# Reshaping a minibinder for a STAS/SEC14 domain protein

The target, a STAS/SEC14 domain-containing protein from Hymenobacteraceae: MGRTILLIEPYVTIGVDPETKILYVDWWGDVTKQNVLDGCQQLLGLLEKEKCNMILNNNSNVTSHWKATAIWAATIGFMHLDQTSCAYFAWVKPPKSNLTSDYGSRLDVRNVKVEIFESQLAAERWLLSIGQKLAVRKKEPMYAA

The starting minibinder: MTEKEIVRSYMKKNGFNKKEFLKFFEKILRTFKDKGLGDITEEDFKQLVKAVRKILDEIEAEN

Predicted starting complex, target first:
């Protein structure tokens, strides 16, 4: 896996891939409103510290239905995220969610592009393709990433 | 940061007044209800809007 573990909680694990700088956020189980608020605060602190601009947020192991309070917490979380260095947020939806790919466009966030995926593999491929394109642009002036 | 602090900062960054932010937030919640989150009832929607109004009233009172 090659990930460096940055945080372990009963409801969320956060790690970073040091080569790609993708921040992996894996949520687990019956995730409450308070869990989301706490986890997002930790995530945003780690994002800033690690200077990552790509998040892979994995809800595929979340067993709770998205209750209204968790939706509230997630919405507040995205408002917070839009105030960070994050540019790309790949969201792997829970197994029984009706969450669709147009959710991101409805958020009207200015600084972060949110895309929703059925699987972690698809989400990871999207972020890796973005990282590859960004690396090509930066190498044109003289830097290797 | 508290929920109120996050909302206040977001409103300031994006130039929202209370009325504009409330309409924006209702639009987000409607998207959750309609498209991605079949677990939001009309009562849930009302309670979430009420919670936002409370936060906005507190922000206004502190200004």
């Amino acid at each position: 896996m090659g990930r460096t573990i940055l945080l372990i909680e009963p409801y969320v694990t956060i790690g970073v891939d040091p080569e790609t700088k993708i921040l992996y956020v894996d949520w687990w189980g019956d995730v409450t409103k308070q869990n989301v608020l706490d986890g997002c605060q930790q995530l945003l602190g780690l994002l800033e510290k690690e200077k990552c601009n790509m998040i892979l947020n994995n809800n595929s192991n979340v067993t709770s239905h998205w209750k209204a309070t968790a939706i509230w917490a997630a919405t507040i979380g995205f408002m917070h995220l839009d105030q960070t260095s994050c540019a790309y947020f790949a969201w792997v939806k829970p197994p029984k969610s009706n969450l669709t790919s147009d959710y991101g466009s409805r958020l009207d966030v200015r600084n972060v592009k949110v895309e929703i995926f059925e699987s972690q593999l698809a989400a990871e491929r999207w972020l890796l393709s973005i990282g590859q394109k960004l690396a090509v642009r930066k190498k044109e002036p003289m830097y290797a990433a | 940061m508290t929920e109120k602090e996050i909302v206040r900062s977001y409103m300031k960054k994006n130039g929202f007044n209370k009325k504009e932010f409330l309409k924006f937030f209702e639009k987000i919640l409607r998207t959750f209800k309609d498209k991605g989150l079949g677990d939001i009832t009309e009562e849930d929607f009302k309670q979430l809007v009420k919670a936002v109004r409370k936060i906005l009233d507190e922000i206004e009172a502190e200004n």

The site centers on a target helix bearing I71, W72, T75, I76 and M79, a mostly hydrophobic surface flanked by loops. The three-helix binder has 63 residues; below, numbers up to 63 are the binder's and higher ones the target's.

All structures and binding outcomes here are computed predictions, not measurements. Each variant is compared with the current lead, initially the starting design.

## M1→L, F25→L, K35→N

Terminal M1 touches H80. On helix 2, F25 covers W72, T75 and M79, while K35 pairs with D102 near the like-charged R106. What does replacing all three do?

Result: Computed binding holds about level, and the lead stays. L25 keeps only W72, L1 grazes H80 and N35 meets L99. Relief from repulsion may offset lost contacts.

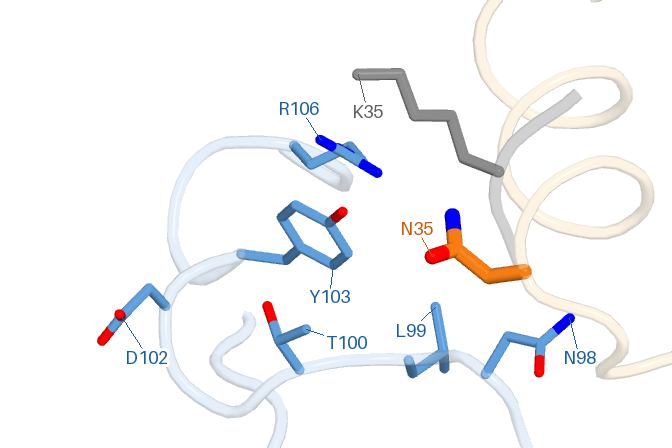
K35→N near target L99, D102 and R106, with the old side chain gray, the new orange and target residues blue. In every panel, a dashed line is a polar contact in that particular model; the text follows the consensus of the predictions, so the two can differ.

## V7→I, N14→L, L48→P

On helix 1, V7 and N14 graze I76 and R110; on helix 3, L48 rests against A68 and W72. How do these replacements fare?

Result: The calculation disfavors them and finds no reliable pose. Proline may disrupt helix 3.

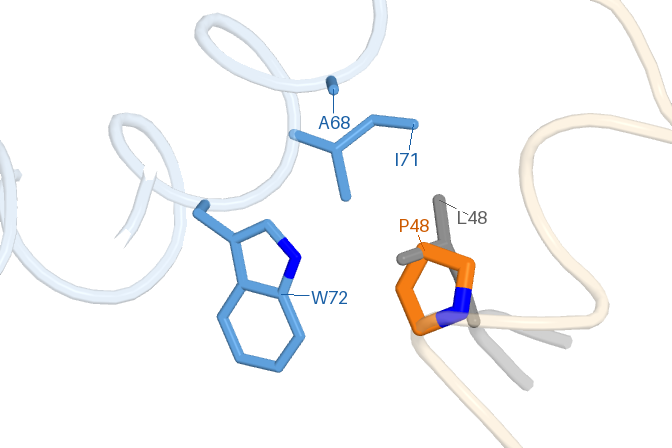
L48→P beside target A68, I71 and W72.

## I28→K, F32→Q, L48→Y

Helix 2 sets I28 against T75 and F32 against I71. What if both turn polar while L48, beside W72, becomes aromatic?

Result: Computed binding goes down, with no dependable placement. Burying polar groups against this helix is probably costly.

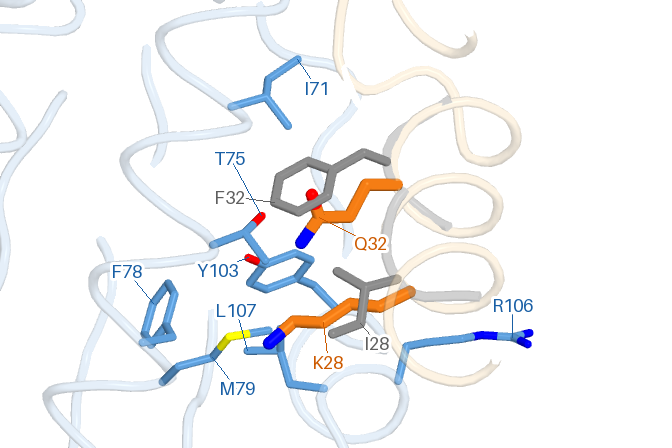
F32→Q and I28→K, overlaid on the earlier design's pose, near target I71 and T75.

## I28→R, F32→Q, D44→G

Does arginine suit the spot facing T75, with glutamine facing I71 and glycine replacing D44, a helix 3 contact for A68?

Result: This set is predicted to be deleterious, and its pose is uncertain. Lost hydrophobic packing is again plausible, and glycine may loosen the helix.

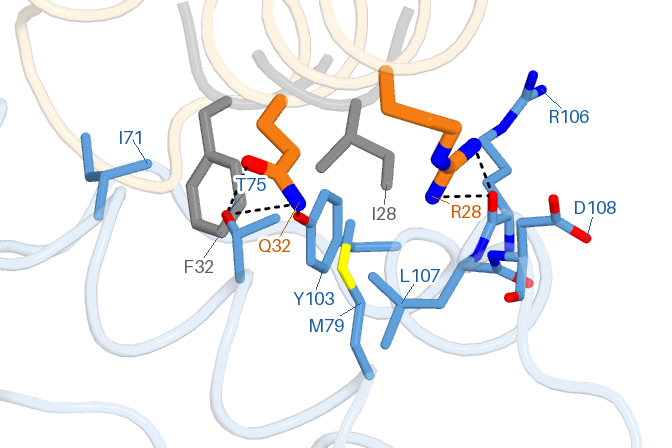
F32→Q and I28→R near target I71, T75 and M79.

## F21→N, D39→Q, D44→V

F21 on helix 2 touches M79, loop residue D39 hydrogen-bonds to H65, and D44 meets A68. What follows from replacing the ring and both acids?

Result: Computed binding drops, and no clear pose emerges. Uncovering M79 could contribute, though no replacement is tested separately.

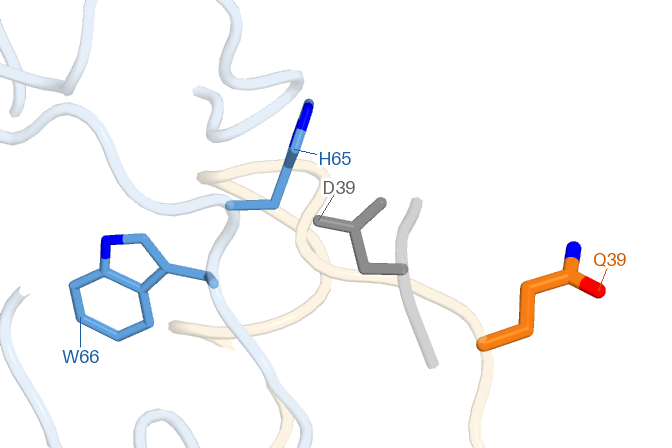
D39→Q, overlaid on the earlier design's pose, beside target H65 and W66.

## F32→I

F32 leans on I71. How does a smaller, branched side chain compare?

Result: It is strongly favored by the calculation and becomes the current lead. I32 keeps I71 and adds W91 and L107, while K35 escapes the like charge of R106. Isoleucine apparently fits this hydrophobic patch better than a broad ring.

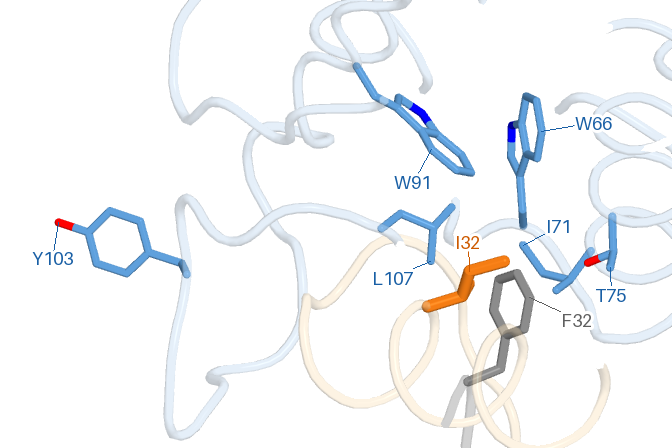
F32→I among target I71, W91 and L107.

## S9→N, D34→N, K35→M

S9 on helix 1 hydrogen-bonds to Q83. On helix 2, D34 has no steady partner, and K35 now bonds to S105 and touches I116. What happens with three uncharged replacements?

Result: Computed binding goes up, and all three carry forward. N34 makes a backbone hydrogen bond with T100, M35 lies against S105 and I116, and N14 gains a bond to D82, although N9 only grazes Q83. Methionine may suit the nonpolar I116 better than lysine does.

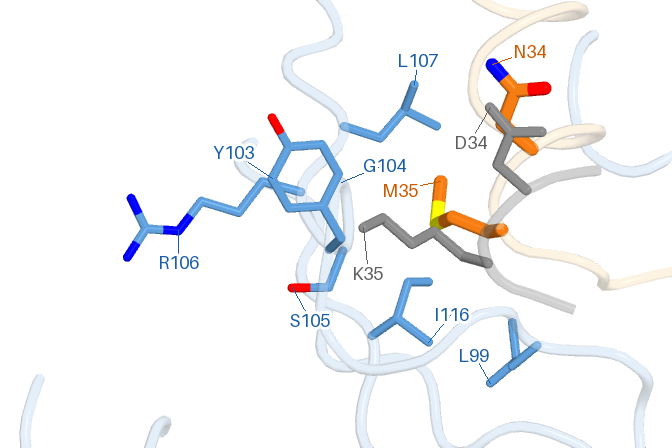
K35→M and D34→N near target L99, S105 and I116.

## I6→M, I28→M, L48→P

I6 on helix 1 contacts I76, M79 and H80; I28 meets T75, L107 and V109; L48 covers A68 and W72. Can two methionines and a proline substitute?

Result: Computed binding falls sharply, leaving no trustworthy pose. Proline, which lacks the backbone hydrogen a helix needs, is again a suspect.

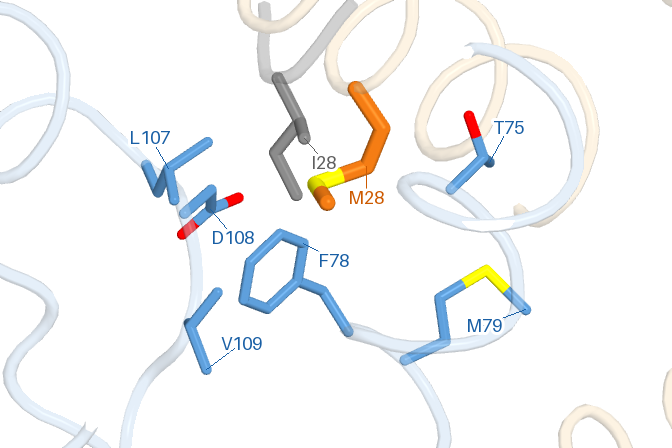
I28→M among target T75, L107 and V109.

## F16→L

F16, in the loop after helix 1, lies against R110. What does leucine do here?

Result: The replacement is predicted to be strongly deleterious. L16 scarcely reaches R110, and the N14–D82 bond disappears. In this setting, the ring may brace the loop against the arginine.

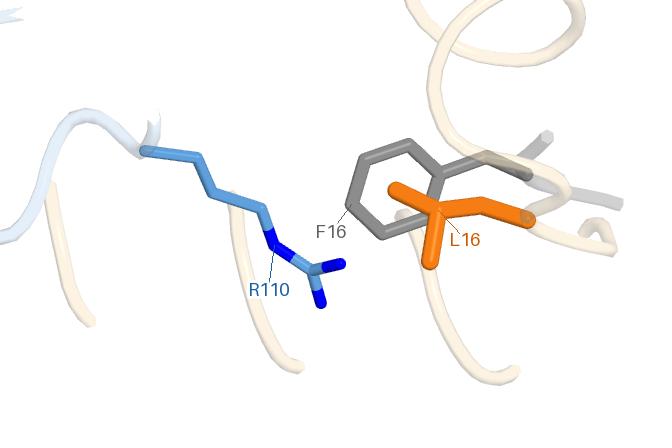
F16→L beside target R110.

## F24→D, I28→M, G38→P

F24 on helix 2 touches M79 and R110, I28 spans T75, L107 and V109, and loop residue G38 skims W66 and I71. How does changing them together fare?

Result: The variant is disfavored by the calculation. D24 hardly engages R110, P38 skims W66, and M28 trades L107 and V109 for M79. The lost packing seems to go uncompensated.

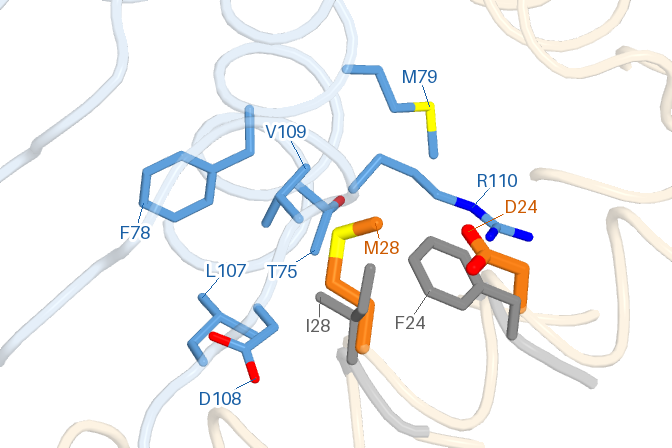
I28→M and F24→D near target T75, M79 and R110.

## F25→S, L37→W, A51→F

F25 covers W72, T75, I76 and M79, loop residue L37 touches W91, and A51 on helix 3 meets W72. What if the aromatic bulk is redistributed?

Result: Computed binding goes down steeply. W37 adds W66 and P94, but S25 merely brushes M79 and F51 finds no steady partner. Gains at the edge probably cannot repay a central gap.

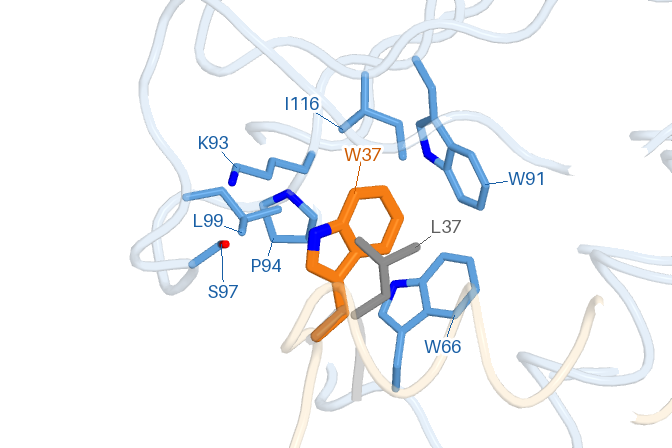
L37→W among target W66, W91 and P94.

## F16→Y

Does adding a hydroxyl matter to the ring resting on R110?

Result: The calculation disfavors it. Y16 hydrogen-bonds to D108, but both it and F24 lose their packing against R110, and N14 loses a bond to N111. The new bond apparently costs more than it returns.

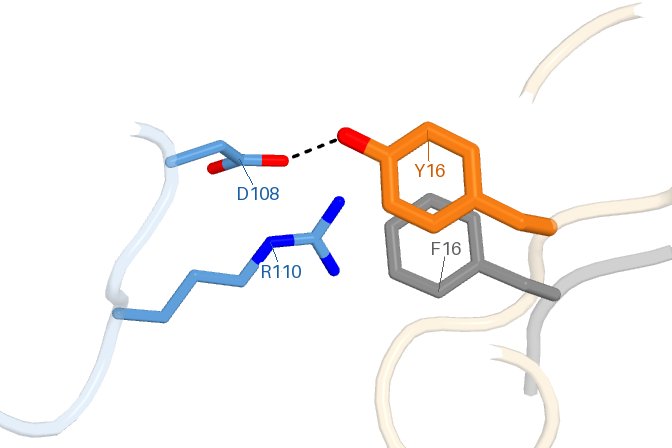
F16→Y near target D108 and R110.

## L29→Y, T31→W, L48→K

On helix 2, L29 touches T75 and T31 touches L107. What comes of enlarging both while putting lysine at L48, against A68 and W72?

Result: Computed binding suffers a large drop. Both rings gain neighbors, but K48 loses A68, I6 leaves M79, and helix 1 loses its bonds to D82. The bulk may shift the binder, or the charge may be poorly accommodated.

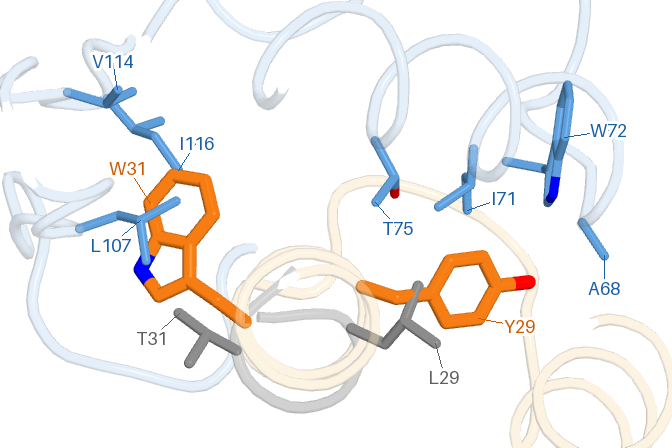
T31→W and L29→Y near target I71, W72, L107 and I116.

## F16→L, F24→D, G38→P

F16 and F24 both contact R110, F24 also meets M79, and G38 skims W66 and I71. How do these replacements behave together?

Result: The combination is predicted to be beneficial and becomes the current lead. D24 forms a salt bridge with R110, L16 packs against that arginine, and P38 makes only glancing contacts.

Each replacement appeared earlier in a disfavored variant, so context matters. Removing both rings may let R110 settle against the aspartate, and retaining I28 may also help.

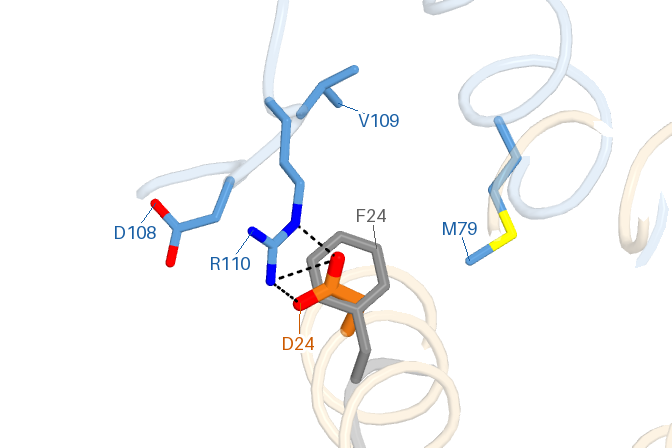
F24→D near target M79 and R110.

## V52→F

V52 on helix 3 sits against W72. Is there room for phenylalanine?

Result: The calculation strongly disfavors it. F52 adds T75 and I76, but F25 loses W72, suggesting that the new ring crowds existing packing.

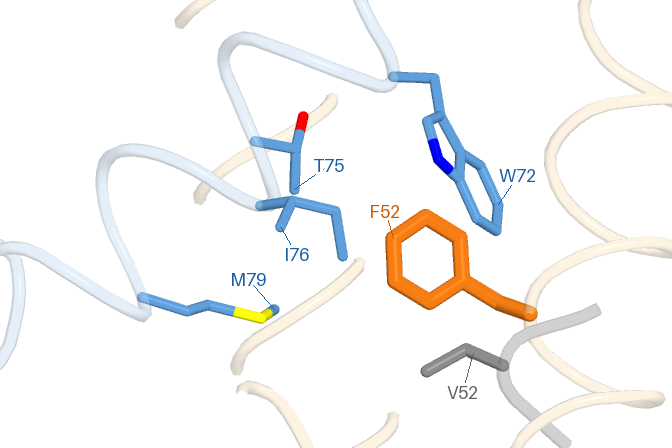
V52→F beside target W72, T75 and I76.

## E3→T, T31→A, V52→F

E3 on helix 1 hydrogen-bonds to W72, V52 touches the same ring, and T31 meets L107. What if two smaller residues accompany F52?

Result: Computed binding goes far down. T3 abandons W72 for I76, A31 keeps L107, and F52 touches W72 and I76. Given its effect alone, F52 is the likeliest cause.

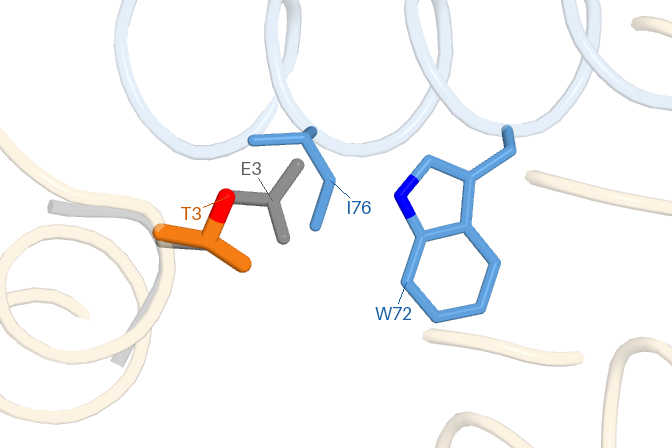
E3→T near target W72 and I76.

## T31→A

What does trimming T31, against L107, do by itself?

Result: It is predicted to be neutral, so the lead keeps threonine. A31 touches Y103 and L107, while N34 loses a backbone bond to L99. The hydroxyl appears dispensable.

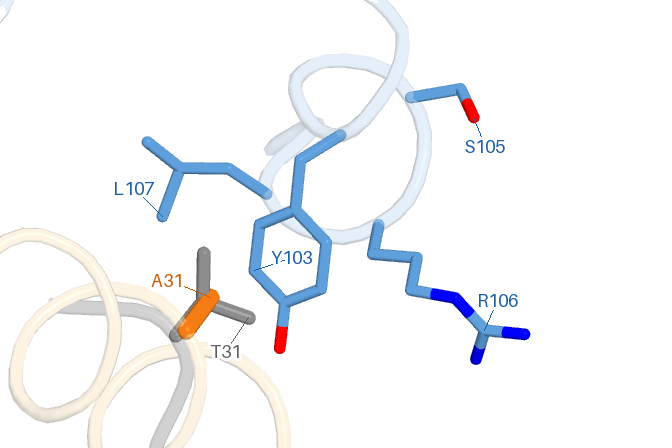
T31→A near target Y103 and L107.

## What this target wants

The best design carries S9→N, F16→L, F24→D, F32→I, D34→N, K35→M and G38→P, and its predicted binding is far better than the starting design's.

Its sequence: MTEKEIVRNYMKKNGLNKKEFLKDFEKILRTIKNMGLPDITEEDFKQLVKAVRKILDEIEAEN

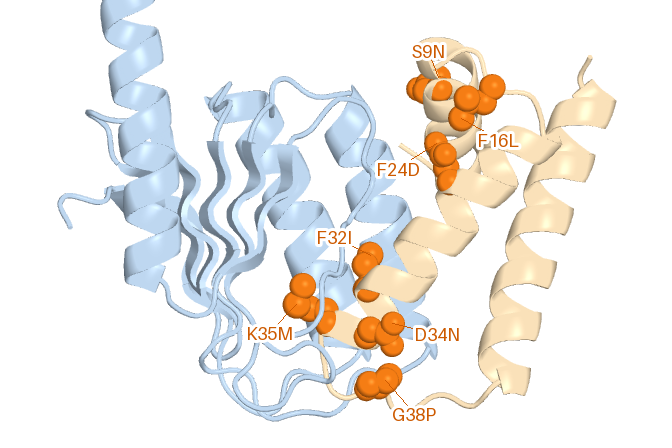
The final complex, with the target pale blue, the binder pale orange and changed side chains as orange spheres.

The predictions favor a closely fitted hydrophobic center: I6, F21, F25 and I28 around the target's M79, and modest aliphatic side chains at 48, 51 and 52 against W72. The clearest single gain is isoleucine at 32, which ends up among W66, I71, F78 and W91. Nearby, M35 reaches W91, L99 and I116.

At the rim, they favor polar partners: N14 for D82 and N111, backbone bonds from N34 to N98 and L99, and aspartate at 24 for R110 when L16, I28 and P38 accompany it.

They disfavor phenylalanine at 52 and leucine or tyrosine alone at 16, along with combinations that put proline in helix 3 or polar residues at 21, 25, 28 or 32. Larger side chains that add contacts while displacing established ones tend to lower computed binding.